An arginine projecting from a loop was the most distinctive residue of the site on this target, a DUF6950 domain-containing protein from Enterobacteriaceae. The binder was a nanobody, numbered here sequentially along its chain rather than by an antibody scheme. All structures and binding outcomes were computed predictions, not measurements.

Target sequence: MLNQDYIKQALITDFINETVGHQFEYGKYDCNLQMVKLVDILTGSDHYQKLHNKYSCPKTGFALSKKEIGFTDTMSFINHYFDQEELPSFDNGNILVFSQKQRNKKTYHVALVYSGYALAVNGRGVYQMVPASMVEYESSWRIKPCQ

Starting nanobody: QVQLQESGGGLVAAGGSLRLSCAASGNISKLFYMGWYRQAPGKERELVASIVMDFFRLYADSVKGRFTISRDNAKNTVYLAMASLKPEDTAVYYCAADEPSSDSDGYVGVDTISYWGQGTQVTVSS

That arginine, the target's Arg124, was held by the nanobody's CDR3, while CDR1 touched the neighbouring Gly123 and Gly125. CDR2 lay against a largely hydrophobic surface including the target's Phe98, Ala120 and Val121, and made backbone hydrogen bonds with its Met134 and Glu136. Each candidate was compared with its parent, the best design up to that point. Mutations always refer to the nanobody.

## Candidate 1: positions 53 and 107

Met53 to Arg, in CDR2, came with Tyr107 to Trp, in CDR3. The methionine had rested on the target's Phe24, and the tyrosine had grazed its Asn122, Arg124 and Gln128. The model suggested that the pair left affinity lower than before, so the parent stayed. Arg53 still met Phe24, and Trp107 settled on the target's Gln128. A charge in place of a hydrophobic contact may have been costly, but the mutations were not tested separately.

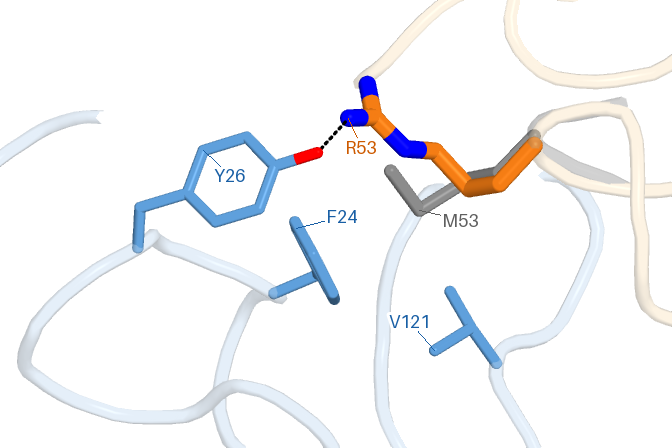
Met53 to Arg near Phe24, Tyr26 and Val121, with the old side chain gray, the new one orange and target residues blue. These views use one predicted model apiece and draw its polar contacts as dashes; the text counts only contacts that most of the models share.

## Candidate 2: position 108

Val108 to Phe enlarged a CDR3 residue lying against the target's Asn122, Gly123 and Arg124. The predicted binding call was no change, and the valine was kept. The ring held Asn122 and reached the target's Val130 but left Gly123 and Arg124, probably an even trade.

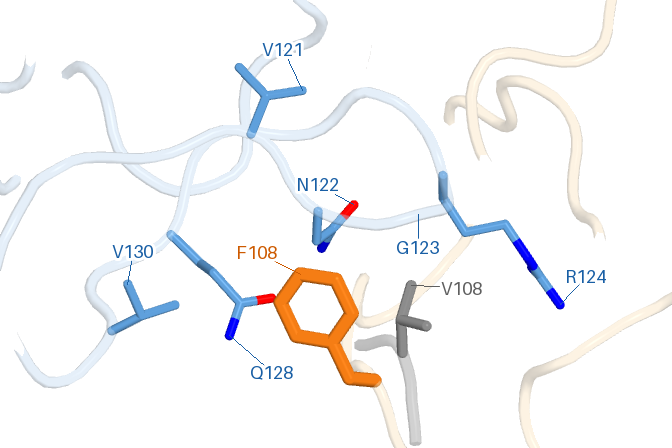
Val108 to Phe, with the target's Asn122, Gly123, Arg124 and Val130.

## Candidate 3: position 103

Asp103 to Ile removed a CDR3 charge that had no stable contact with the target. Predicted binding stayed put, as did the parent. The isoleucine found no partner either, which likely explained the indifference.

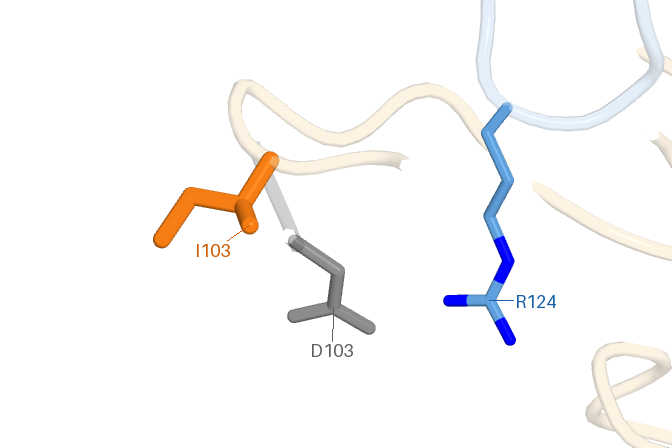
Asp103 to Ile, with the target's Arg124.

## Candidate 4: positions 106 and 107

Gly106 to Arg was paired with Tyr107 to His in CDR3. The glycine's backbone had hydrogen-bonded to the target's Asn122, while the tyrosine made only glancing contacts. The model put affinity about where it was, and neither mutation was retained. Arg106 kept the bond, which needs no particular side chain, and His107 remained peripheral.

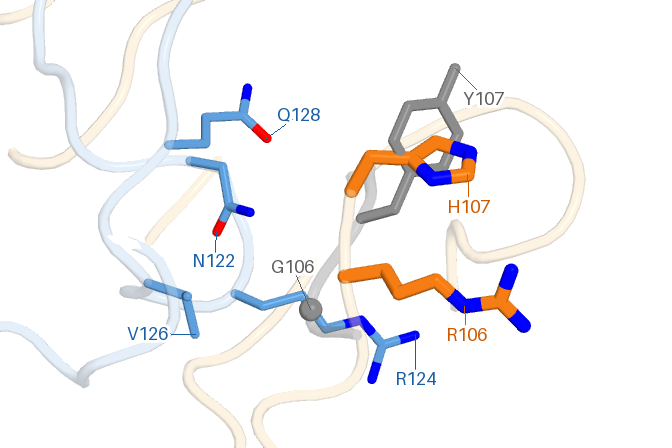
Gly106 to Arg and Tyr107 to His, near the target's Asn122, Arg124 and Gln128.

## Candidate 5: positions 32 and 54

Phe32 to Gln replaced a CDR1 ring resting on the target's Gly125, and Asp54 to Asn altered a CDR2 residue whose backbone bonded to the target's Gln100. The computed call was no change, leaving the parent in place. Asn54 preserved its bond, while Gln32 lost steady contact, hinting that the phenylalanine had contributed little.

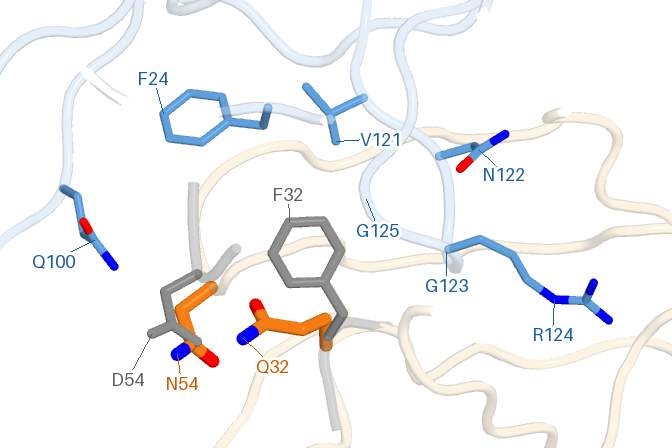
Phe32 to Gln and Asp54 to Asn, with the target's Phe24, Gln100 and Gly125.

## Candidate 6: positions 98 and 112

Asp98 to Asn and Thr112 to Ile changed two CDR3 partners of the target's Arg124, held by a salt bridge and a backbone hydrogen bond respectively. Modelled binding held level, and the pair was set aside. Asn98 bonded instead to the backbone of the target's Gly123, and Ile112 leaned on Arg124. These contacts may have offset the lost ones.

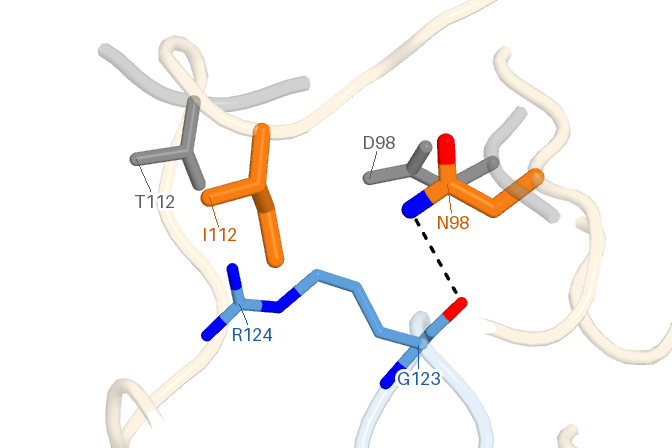
Asp98 to Asn and Thr112 to Ile, beside the target's Gly123 and Arg124.

## Candidate 7: positions 32 and 99

Phe32 to Trp came with Glu99 to Lys. The phenylalanine had covered the target's Gly125, and the CDR3 glutamate had brushed its Gly123 and Arg124. The model suggested higher affinity than before, and this became the parent. Trp32 spanned both Gly125 and the target's Phe24, while Lys99 stayed marginal. The broader ring was a plausible cause, though the charge reversal could also have contributed.

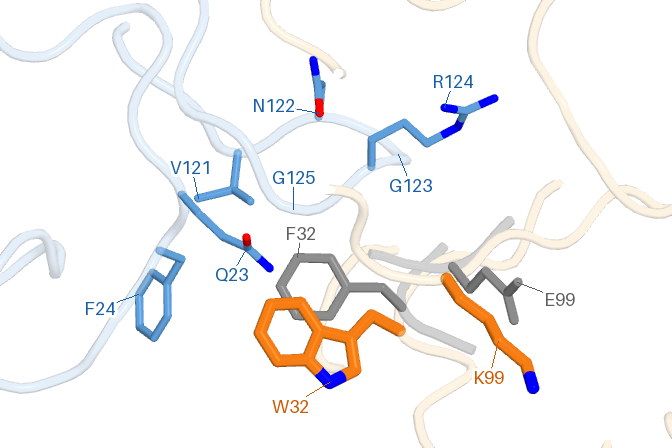
Phe32 to Trp and Glu99 to Lys, with the target's Phe24, Gly123, Arg124 and Gly125.

## Candidate 8: position 108

Val108 to Phe was tried on the new parent, where the valine touched the target's Asn122 and Arg124. The predicted call was again no change, so the valine remained. The ring gave up Arg124 for the target's Gln128 and Val130, apparently another even exchange.

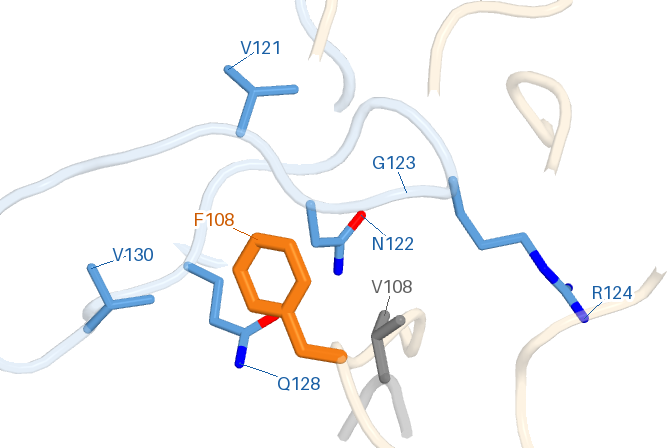
Val108 to Phe, with the target's Asn122, Arg124, Gln128 and Val130.

## Candidate 9: positions 59 and 98

Tyr59 to Ala, in CDR2, accompanied Asp98 to Asn. The tyrosine had paired backbones with the target's Met134 and lain against its Glu136; the aspartate had bridged to its Arg124. Predicted binding went down, and both were dropped. Ala59 kept its contacts and Asn98 turned to the target's Gly123, but the Arg124 salt bridge vanished, as did one between the nanobody's Arg57 and Glu136. Since Asn98 had been tolerated in candidate 6, suspicion fell on the missing ring, without proof.

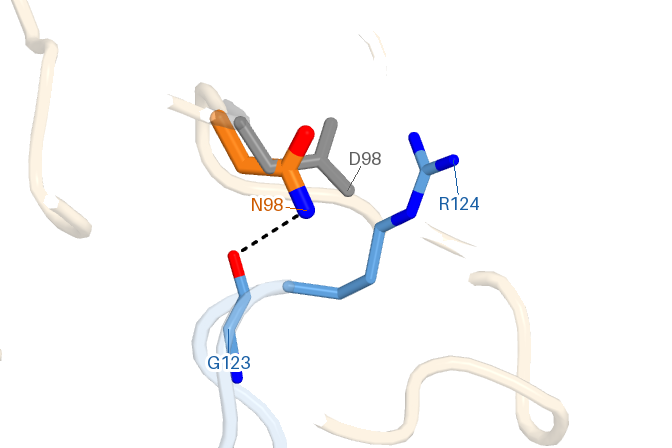
Asp98 to Asn, beside the target's Gly123 and Arg124.

## Candidate 10: positions 59 and 102

Tyr59 to Phe removed the hydroxyl from the residue beside the target's Met134 and Glu136, and Ser102 to Arg enlarged a CDR3 residue skimming its Gln23. The model left affinity essentially where it was, and the parent stood. Both new residues repeated the old contacts, so the hydroxyl appeared dispensable.

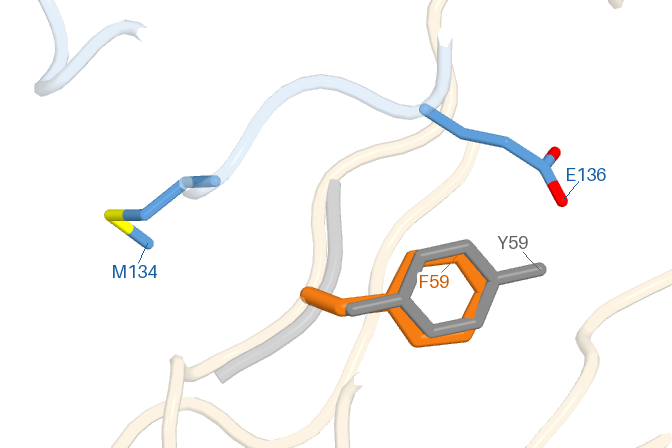
Tyr59 to Phe, with the target's Met134 and Glu136.

## Candidate 11: positions 56 and 57

Phe56 to Glu and Arg57 to Asn altered adjacent CDR2 residues. The phenylalanine had nestled among the target's Cys31, Phe98, Ala120 and Val121, and the arginine had held its Glu136 by backbone pairing and a salt bridge. The computed call was a large loss, and the pair was discarded. Glu56 touched only the target's Val135, while Asn57 hydrogen-bonded to Glu136 without the charge pairing. A carboxylate on a hydrophobic surface and a missing salt bridge could both have hurt.

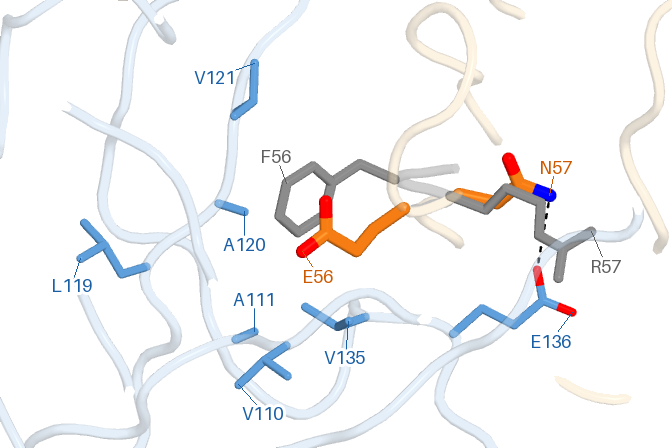
Phe56 to Glu and Arg57 to Asn, near the target's Ala120, Val121, Val135 and Glu136.

## Candidate 12: position 57

Arg57 to Gln changed only the residue bridging to the target's Glu136. Predicted binding fell, and the arginine was kept. Gln57 preserved the backbone pairing but lost both the packing and the salt bridge, implying that the side chain mattered in its own right.

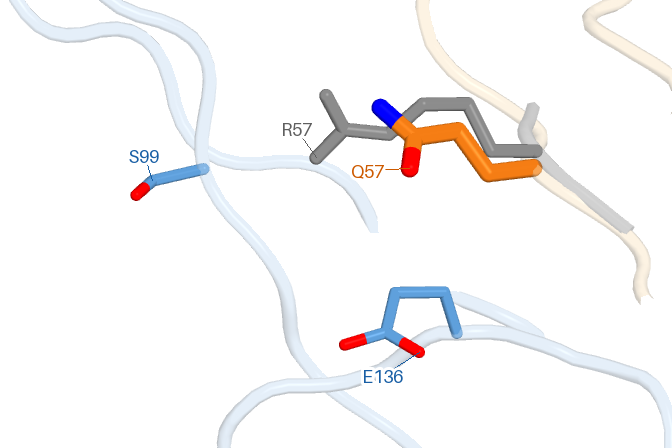
Arg57 to Gln, with the target's Ser99 and Glu136.

## Candidate 13: position 109

Gly109 to Thr added a side chain at a CDR3 position with no lasting target contact. The model suggested that affinity rose, making this the parent. Thr109 made no steady contact either, although the nanobody's Trp32 and Val52 now reached the target's Gly123, and Met53 left its Phe24. The contacts offered no clear explanation; perhaps replacing a flexible glycine steadied the loop.

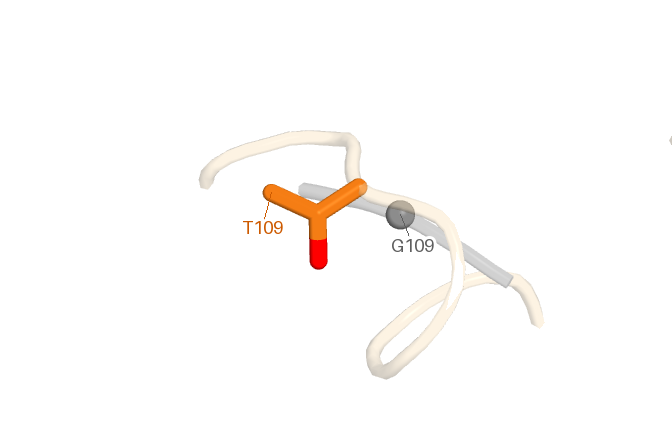
Gly109 to Thr, with no target residue close enough to be drawn.

## Candidate 14: positions 104 and 112

Ser104 to Leu was combined with Thr112 to Asp in CDR3. The serine had grazed the target's Val126, and the threonine's backbone had bonded to its Arg124. The predicted call was a loss, so the parent stayed. Leu104 only brushed the target's Gly21, and Asp112 kept the backbone bond without adding a salt bridge. Neither contact clearly accounted for the drop.

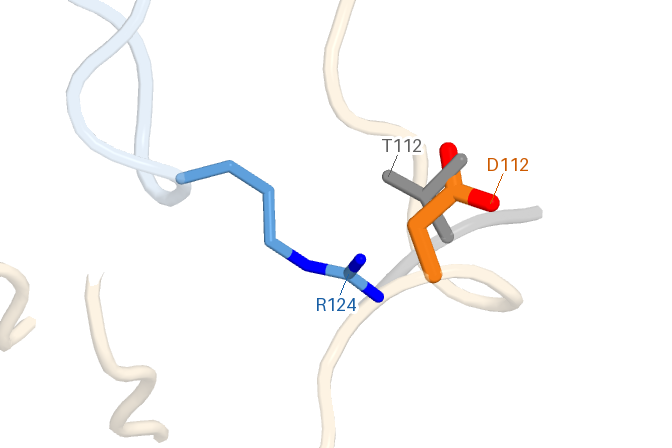
Thr112 to Asp, beside the target's Arg124.

## Candidate 15: positions 57 and 102

Arg57 to Leu replaced the charged partner of the target's Glu136, and Ser102 to Asp changed a residue at the fringe of its Gln23. Modelled binding went down, and neither was adopted. Asp102 stayed marginal, while Leu57 retained backbone pairing and packing but could form no salt bridge. Together with the glutamine result, this pointed to the positive charge as the important feature.

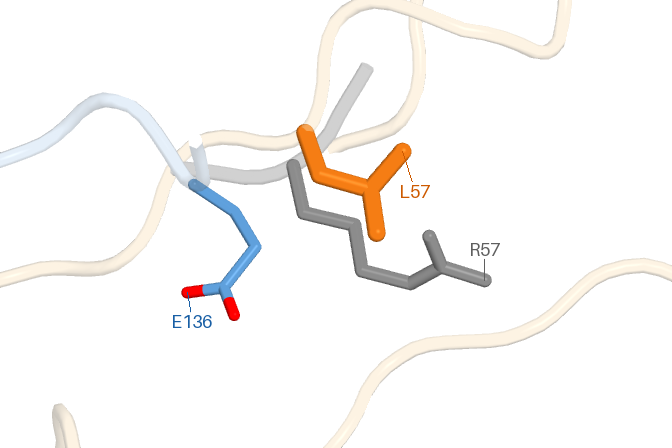
Arg57 to Leu, beside the target's Glu136.

## Candidate 16: positions 107 and 108

Tyr107 to Glu came with Val108 to Phe. In this parent the tyrosine lay against the target's Val20 and Gln128, while the valine touched its Asn122 and Arg124 and made a backbone bond to Gln128. The model placed affinity higher than before, and both were carried forward. Glu107 just reached Arg124, and Phe108 covered the target's Asn122, Gly123 and Arg124. Phe108 alone had been neutral on earlier parents, so the gain may have reflected the acid near the arginine, a better-seated ring, or both.

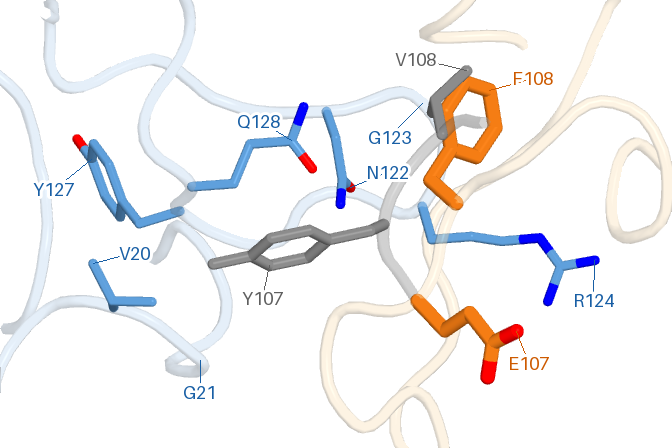
Tyr107 to Glu and Val108 to Phe, with the target's Val20, Asn122, Gly123, Arg124 and Gln128.

## Candidate 17: position 56

Phe56 to Leu shrank the CDR2 side chain set among the target's Cys31, Phe98, Ala120 and Val121. The predicted call was a gain, and the leucine was kept. Leu56 packed only against Phe98, so added contact could not explain the result. A smaller, still hydrophobic residue may simply have fitted with less strain.

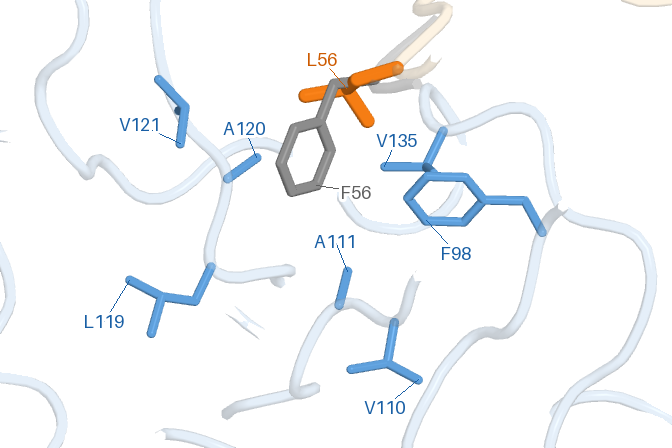
Phe56 to Leu, with the target's Phe98, Ala120 and Val121.

## What the target wanted

Candidate 17 was the best design overall, predicted to bind far better than the start, with a confidently modelled interface. It carried Phe32 to Trp, Phe56 to Leu, Glu99 to Lys, Tyr107 to Glu, Val108 to Phe and Gly109 to Thr.

Final nanobody: QVQLQESGGGLVAAGGSLRLSCAASGNISKLWYMGWYRQAPGKERELVASIVMDFLRLYADSVKGRFTISRDNAKNTVYLAMASLKPEDTAVYYCAADKPSSDSDGEFTVDTISYWGQGTQVTVSS

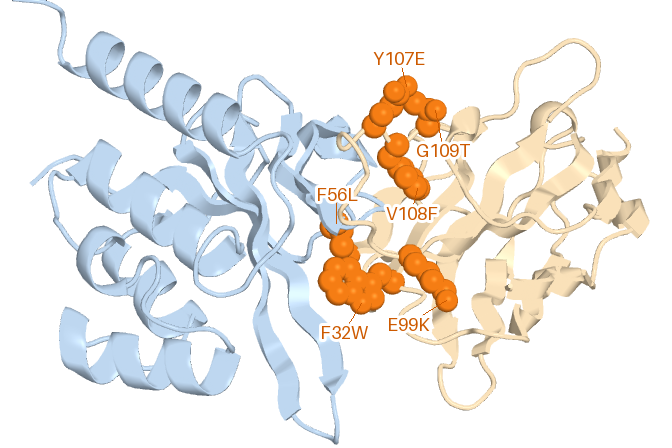
The final complex, with the target pale blue, the nanobody pale orange and side chains that differ from the start as orange spheres.

In CDR2, the predictions favored arginine at 57 opposite the target's Glu136, and a hydrophobic residue at 56 against its Phe98, with leucine preferred to phenylalanine. The nanobody's Phe55 and Leu58, never varied, extended that hydrophobic contact. Position 59 paired backbones with the target's Met134 and accepted either tyrosine or phenylalanine.

Around the target's Arg124, the favored design used an aspartate at 98 for a salt bridge, backbone hydrogen bonds from 101 and 112, and a phenylalanine at 108 beside a glutamate at 107. It also had threonine rather than glycine at 109, and a tryptophan at 32 spanning the target's Phe24 and Gly125. Trp32, Lys99, Glu107 and Phe108 were favored only as members of pairs.

The clearest thing to avoid was losing the positive charge at 57, since every such candidate was predicted to bind worse. On the weaker evidence of paired mutations, the predictions also disfavored a charge at 53 or 56 and cutting position 59 back to alanine.